# A nanobody interface on ferrous iron transport protein A

The binder covers a surface of Actinomadura ferrous iron transport protein A made up of a short helix, neighbouring strands and their flanking loops. It is a 124-residue nanobody whose binding loops are CDR1, CDR2 and CDR3.

Target sequence: MTAQTVTEQTTDEPETDKGVATIPGAQLRLGDVIDYPHGPAAITEMAALGYLTDALGPGSVVIKHARRAPRAIAGAQDVQVLLPRPREVA

Starting binder sequence: QVQLQESGGGLVQAGGSLRLSCAASGRYVVLLTMGWFRQAPGKEREFVAAVNLLLDRTYYADSVKGRFTISRDNAKNTVFLQMNSLKPEDTAVYYCAGTREALERFGPGDFEYWGKGTQVTVSS

A model of the two together, with the target as the first chain:
Amino acid sequence: MTAQTVTEQTTDEPETDKGVATIPGAQLRLGDVIDYPHGPAAITEMAALGYLTDALGPGSVVIKHARRAPRAIAGAQDVQVLLPRPREVA
Amino acid sequence: QVQLQESGGGLVQAGGSLRLSCAASGRYVVLLTMGWFRQAPGKEREFVAAVNLLLDRTYYADSVKGRFTISRDNAKNTVFLQMNSLKPEDTAVYYCAGTREALERFGPGDFEYWGKGTQVTVSS
Repeated sequence: MTAQTVTEQTTDEPETDKGVATIPGAQLRLGDVIDYPHGPAAITEMAALGYLTDALGPGSVVIKHARRAPRAIAGAQDVQVLLPRPREVA
Repeated sequence: QVQLQESGGGLVQAGGSLRLSCAASGRYVVLLTMGWFRQAPGKEREFVAAVNLLLDRTYYADSVKGRFTISRDNAKNTVFLQMNSLKPEDTAVYYCAGTREALERFGPGDFEYWGKGTQVTVSS
């Protein structure tokens, strides 16, 4: 009757060379750290702007990193983020 | 990747007008800044005009202010350059450029994507 307990932590590895997750841009949230080739950068601000929806597609965001110009990320684009991710807002 | 395709170049007499178009296509087309540069023979590529979609602002080189107008069709990821009162010194290859970043300064190194260029020739 008792099945093996499978926890969500079996998919997360706190100290492996897999400290990176791939998520669509639509799932980005404040505090995510994007793993750029030129170095990781945390998202300090995010917005979805209505007048950009036609140009950017569904789920697209404009994000800001410290001391960098704002940039657009398409909602369907795969983005690499460092683990652990920031806590979800309750 | 994003691809940029210019059209609308050609030969025109001084005082005439031309309208350049640049269409962006490809996967994840997300360009917050698009603009135009030009390069005359023997000269460096120079900034002409840009539009910053995030700030909804347009920018022009001093040499073209009042004569050229940049505009953007957001639904089609297309930017236009209306060039009026053309002068022989406007003769150049005109390049479309774009980037995902919302720029307020416009060096060639700030742009991620470039078109192949379109020739504009203004005769006397």

Numbering runs sequentially along each chain, without an antibody scheme. All structures and effects come from comparing computed models, and none is measured. Each mutant is compared with the parent, the best design up to that point. Edited residues always belong to the binder, and the residues they contact to the target.

## The three loops across the helix and strands

The first mutant combines Y28->H, L32->F and L53->R. In CDR1, Y28 rests on the target's A74, A76 and Q77, and L32 on V62, R71 and A72; in CDR2, L53 meets the helix at L52. This variant is predicted to bind far worse. No reliable pose emerges. Added bulk at 32 or a charge beside the nonpolar L52 could be responsible.

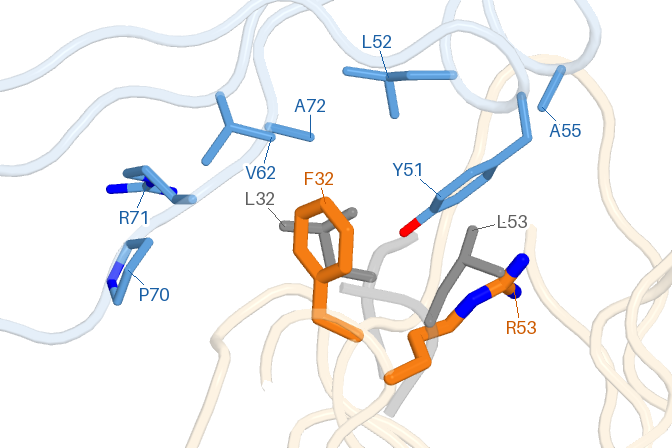
L32->F and L53->R near target L52, V62, R71 and A72, with old side chains gray, new ones orange and target residues blue. The close-ups each come from a single predicted structure, whose polar contacts are dashed; only those that persist from model to model count as bonds in the text.

Next come L53->Y, L54->F and E101->Q. L53 touches L52, while L54 packs against L49, V62 and P70 and hydrogen-bonds through its backbone to Y51. E101, in CDR3, lies on A69. With these edits, the complex is expected to be much less stable. Its placement is uncertain, although two rings may crowd the CDR2 tip.

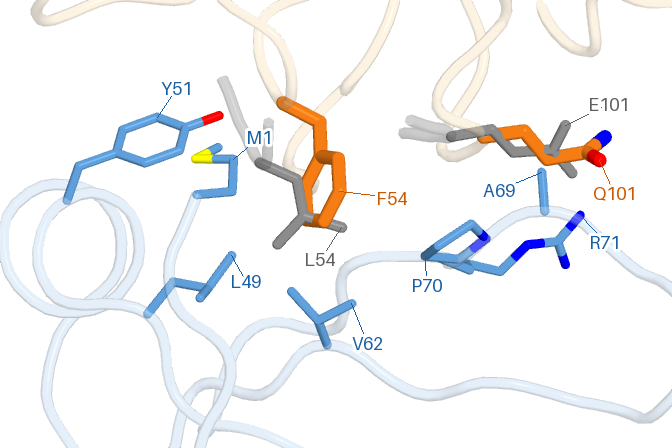
L54->F and E101->Q with target L49, Y51, V62, A69 and P70.

Y28->W enlarges the ring over A74, A76 and Q77. It is paired with A102->W, where the CDR3 alanine packs on P70 and shares a backbone hydrogen bond with it. In short, modelled binding is far worse. The binder finds no dependable position, perhaps because so close a backbone approach leaves little room for tryptophan.

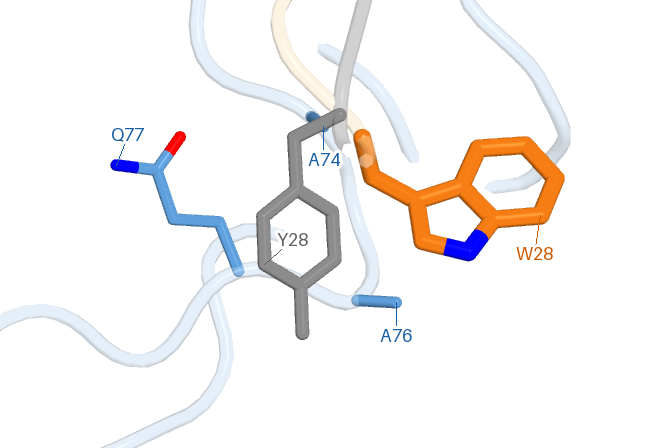
Y28->W, laid onto the parent's pose, beside target A74, A76 and Q77.

R100->W, E101->S and E112->A all fall in CDR3. R100 pairs its backbone with A72 but sits near the like-charged R71; E101 touches A69, and E112 forms a salt bridge with R71. The interface is predicted to be far weaker, and its geometry is unresolved. Removing both acids near a target arginine may contribute.

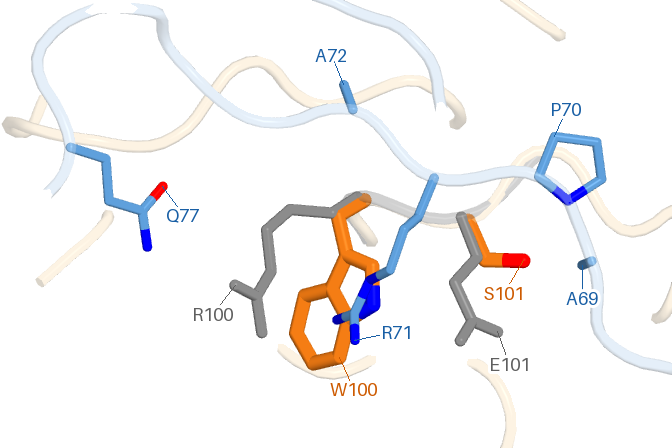
R100->W and E101->S, laid onto the parent's pose, along target A69 to A72.

Another mutant joins L53->Y, L54->N and E112->Q, altering the contact with L52, the packing on L49, V62 and P70, and the bridge to R71. The resulting complex is computed to be much less stable, with no trustworthy pose. Amides offer neither leucine's nonpolar surface nor glutamate's charge, which may explain the loss.

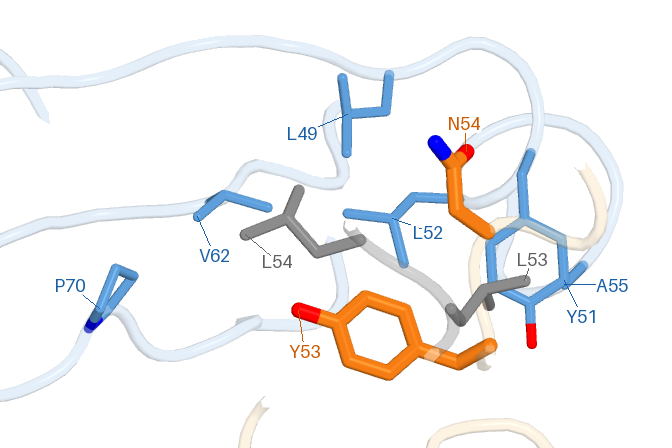
L53->Y and L54->N near target L49, Y51, L52, V62 and P70.

## CDR1 and the target strand around R71

Y28->F, V29->E and R100->S change the tyrosine on A74, A76 and Q77, a valine grazing A55, and the arginine near R71. The prediction here is little change in binding. S100 keeps the backbone bond to A72 and hydrogen-bonds to R71, E29 packs on A55 and L56, and binder R27 reaches Q77. However, F28 has no steady partner, and contacts from binder V30 to A74, L32 to V62 and L53 to L52 disappear. Gains and losses plausibly cancel, and the parent stays.

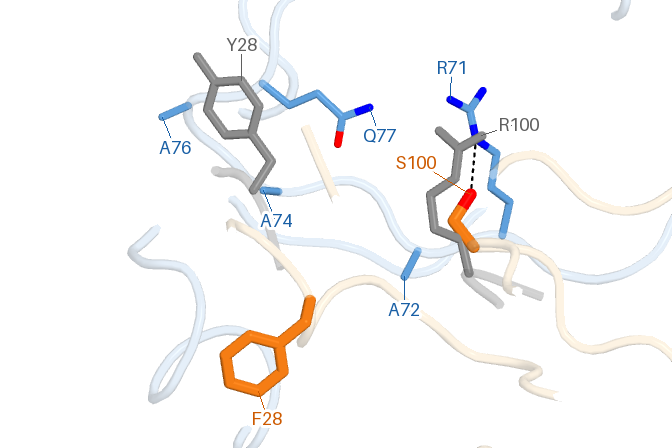
R100->S and Y28->F with target R71, A72, A74, A76 and Q77.

L32->F, L53->T and A102->L replace the residues lying on V62, R71 and A72, on L52, and on P70, respectively. The modelled interface binds far worse and has no settled arrangement. Two of the edits add volume against the target's strand region, so crowding is one possible cause.

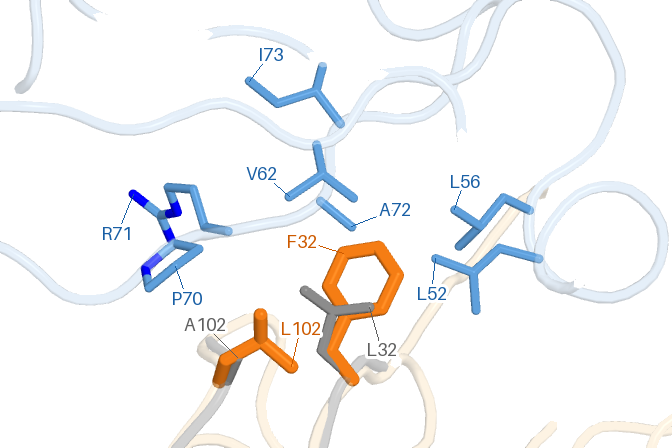
L32->F and A102->L, laid onto the parent's pose, near target V62, P70, R71 and A72.

Y28->A and L53->G trim the side chains that cover A74, A76 and Q77 and that touch L52. Assuming both edits, the complex is expected to be far less stable. No convincing pose remains, possibly because packing is stripped from two sites at once.

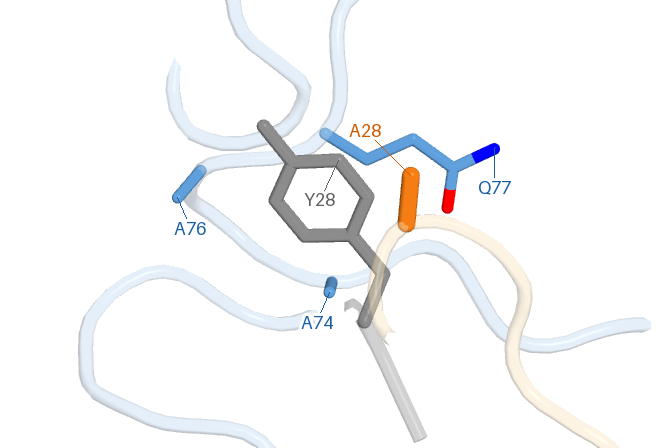
Y28->A beside target A74, A76 and Q77.

Y28->N and R100->Q put amides in place of the ring on A74, A76 and Q77 and the positive charge near R71. They come with G109->S, at a CDR3 position without steady target contact. The computed verdict is better binding, and this mutant becomes the parent. Q100 retains the backbone pairing with A72, packs on R71, and hydrogen-bonds to R71, Q77 and the A72 backbone. N28 still touches A76 and Q77, S109 stays out of contact, and binder L32 loses V62. Exchanging repulsion for hydrogen bonds is the likeliest benefit, though no edit is isolated.

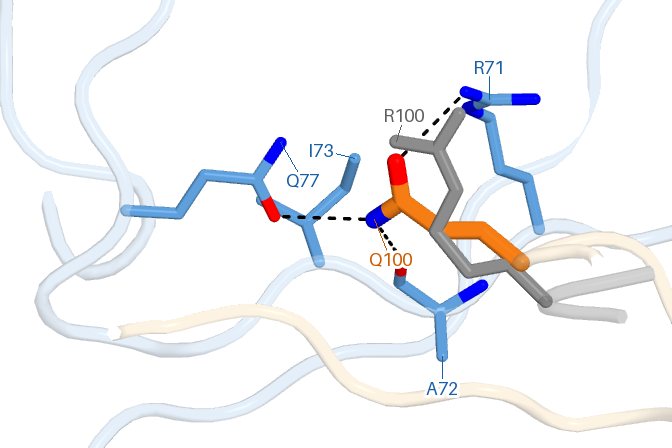
R100->Q with target R71, A72, I73 and Q77.

## CDR2, CDR3 and the surface around P70

N28->V, A102->Y and E112->W act on the contacts with A76 and Q77, with P70, and with R71, respectively. For this variant, predicted binding is far weaker. The model cannot place the binder reliably. A large residue at 102 again accompanies the loss, but the salt-bridging acid is also gone.

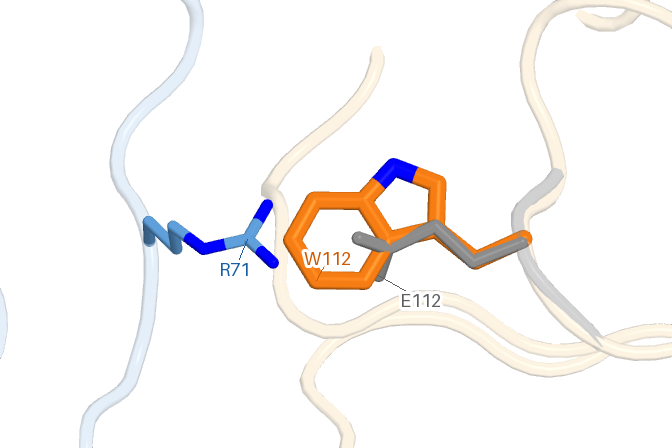
E112->W, laid onto the parent's pose, beside target R71.

L53->M and L54->I vary the leucines of the CDR2 tip, where L54 now packs on P70, while Q100->K replaces the amide bonded to R71, Q77 and A72. The complex is predicted to be much less stable, and its pose is uncertain. Lysine would restore a positive charge beside R71, although the altered CDR2 shapes could also matter.

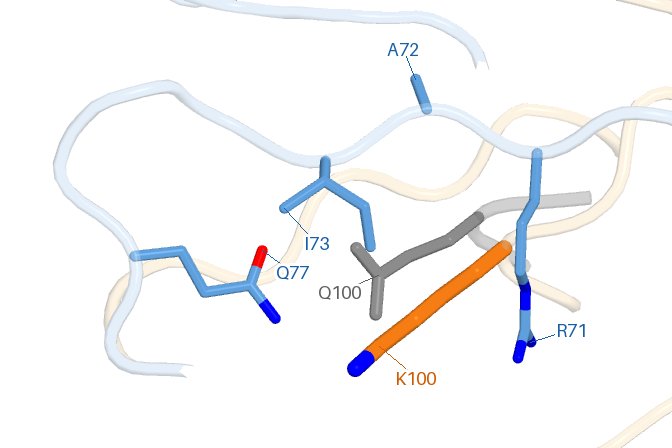
Q100->K near target R71, A72, I73 and Q77.

L54->S and A102->G shrink two side chains that pack on P70. Put briefly, the model suggests worse binding. S54 only brushes L49 and Y51, and G102 keeps its backbone bond to P70 without the packing. Uncovering the proline's nonpolar ring probably accounts for the decline.

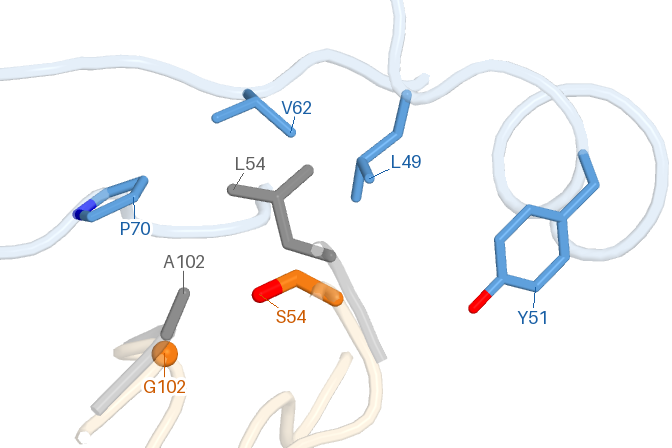
L54->S and A102->G with target L49, Y51, V62 and P70.

## CDR3 and the loop around H65

V30->G removes a CDR1 side chain from L56, A72 and A74. Alongside it, E101->W replaces a glutamate that in this parent packs on R71 and forms a salt bridge with it. The interface is predicted to bind better, and both edits are carried forward. W101 spreads across Y36, H65, R68, A69 and R71, whereas G30 makes only glancing contacts. Binder N77 gains a hydrogen bond to the A55 backbone, and E112 loses its bridge. The broad indole ring, suited to stacking on aromatic and arginine side chains, seems to outweigh the lost charge pairs.

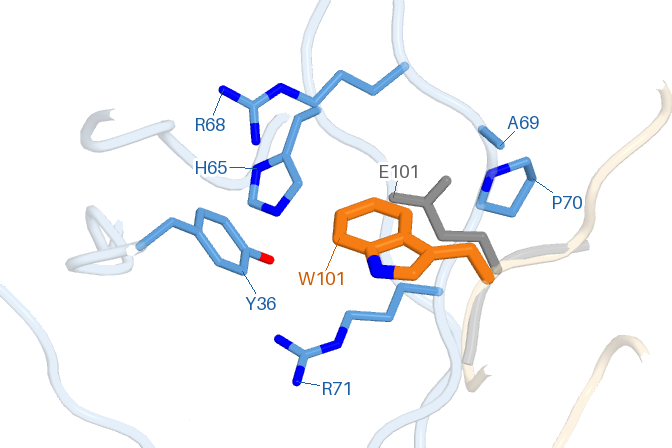
E101->W against target Y36, H65, R68, A69 and R71.

V29->A, Q100->S and W101->E alter a light contact with A55 and L56, the hydrogen bonds to R71, Q77 and A72, and the ring spanning Y36 to R71. Given these edits, the modelled complex is far less stable. A29 loses contact, and S100 still bonds to R71 and the A72 backbone but not Q77. Both E101 and binder E112 form salt bridges with R71, yet these apparently cannot replace the tryptophan's packing.

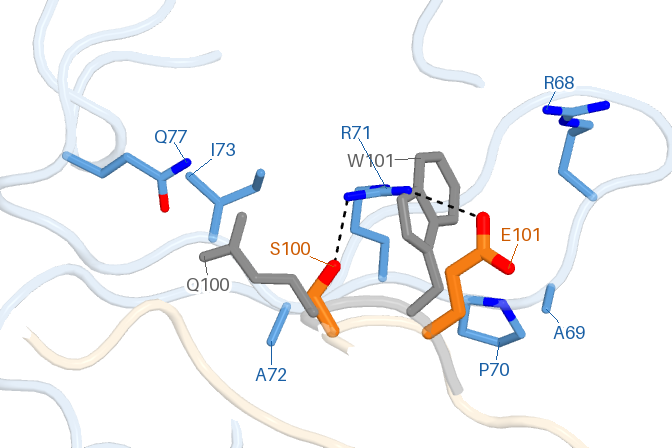
Q100->S and W101->E along target R68 to I73 and Q77.

V29->A and W101->E recur, now with N28->F, at an asparagine that only skims A74, A76 and Q77. The prediction, in brief, is much worse binding. F28 packs on all three, A29 grazes L56, and both salt bridges return. Binder L53 leaves L52, and hydrogen bonds from binder N77 to A55 and from Q100's side chain to A72 vanish. Losing W101 is the likely common cause in these two mutants, although they also share V29->A.

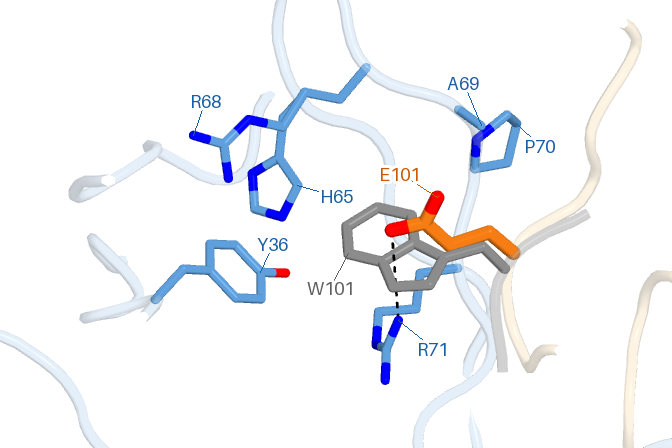
W101->E with target Y36, H65, R68, A69 and R71.

## CDR1 and CDR2 at the target helix

L53->W replaces the leucine on L52, together with R105->E and G107->R at CDR3 positions lacking steady target contact. This interface is computed to bind better, making the mutant the new parent. W53 extends over Y51, L52 and A55, while E105 and R107 remain out of contact. Binder N28 takes over from binder N77 in bonding to the A55 backbone, and E112 regains R71. Wider coverage of the helix probably helps, but indirect effects of the CDR3 edits cannot be excluded.

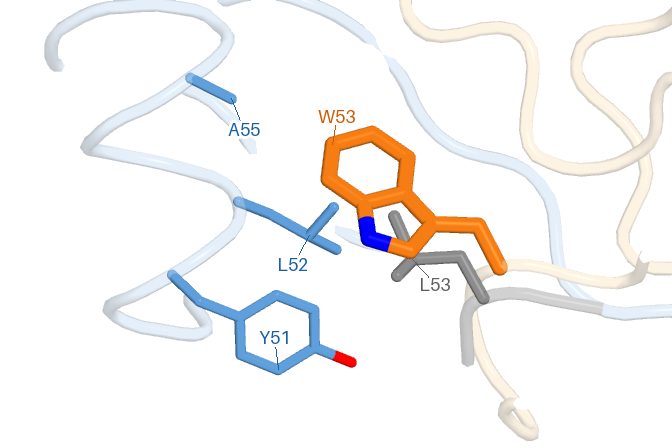
L53->W against target Y51, L52 and A55.

N28->I, G30->F and L32->D reshape CDR1. N28 bonds to the A55 backbone and packs on L56, G30 lies just off L56 and A72, and L32 rests on R71 and A72. With all three, the complex is expected to be much less stable. No clear pose is found; a lost hydrogen bond, crowding at 30 or a partly buried charge could each contribute.

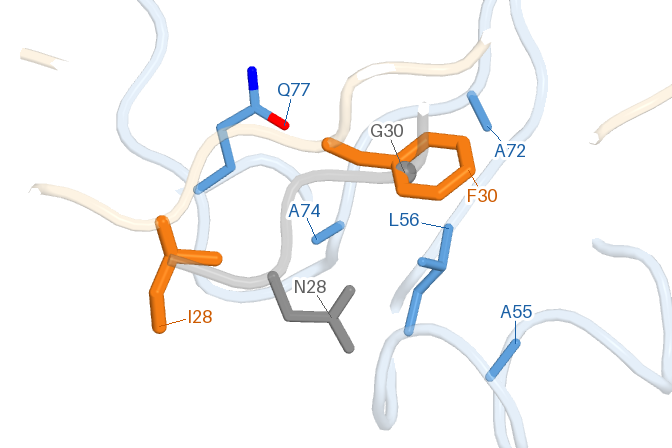
G30->F and N28->I near target A55, L56, A72, A74 and Q77.

V29->M changes a residue now packed on Q77, while W53->V and W101->G remove the rings on the helix and on the patch around H65. The computed result is far worse binding. M29 keeps Q77, but V53 has no steady contact and G101 merely grazes P70 and R71. Binder L54 also loses V62, and Q100 its bond to R71. Giving up both broad packing surfaces is the probable cause.

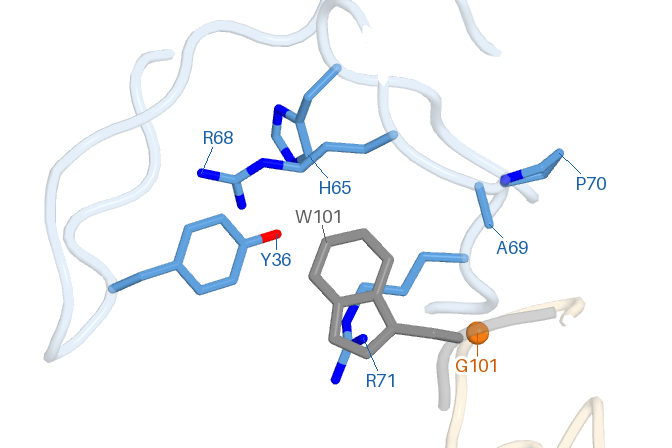
W101->G with target Y36, H65, R68, A69, P70 and R71.

## The assembled interface

The best design carries Y28->N, V30->G, L53->W, R100->Q, E101->W, R105->E, G107->R and G109->S. It is predicted to bind far better than the start, with a confidently modelled interface.

Final binder sequence: QVQLQESGGGLVQAGGSLRLSCAASGRNVGLLTMGWFRQAPGKEREFVAAVNWLLDRTYYADSVKGRFTISRDNAKNTVFLQMNSLKPEDTAVYYCAGTQWALEEFRPSDFEYWGKGTQVTVSS

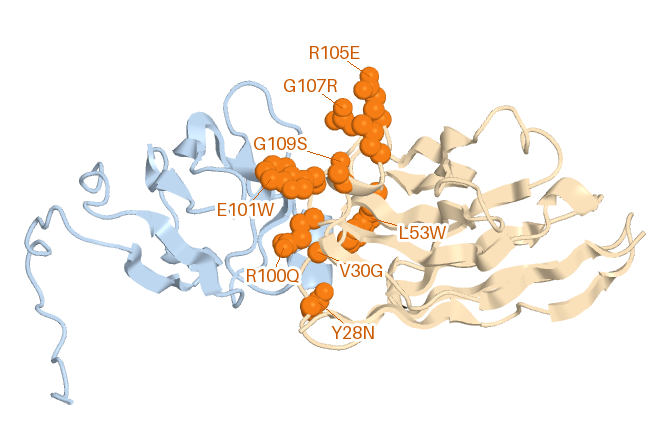
The whole final complex, with the target pale blue, the binder pale orange and side chains that differ from the start as orange spheres.

Because every mutant combines edits, preferences at single positions remain inferences. The predictions favor tryptophan at binder 101, over the target's Y36, H65, R68, A69 and R71, and at binder 53, on the Y51, L52 and A55 helix face. Tyrosine at 53 appears only in poorly scoring mutants, so another aromatic ring may not suffice. A neutral glutamine at 100 suits R71 and Q77, while the binder backbone at 100 and 102 pairs with the target's A72 and P70.

Around this core, the models favor leucine at binder 32 and 54, alanine at 102, asparagine at 28 for the A55 backbone, and glutamate at 112, although its bridge to R71 is absent from one improved design. They argue against bulky residues at 32 and 102, positive charge at 100, uncovering the target's P70, and trading the tryptophan at 101 for a salt bridge.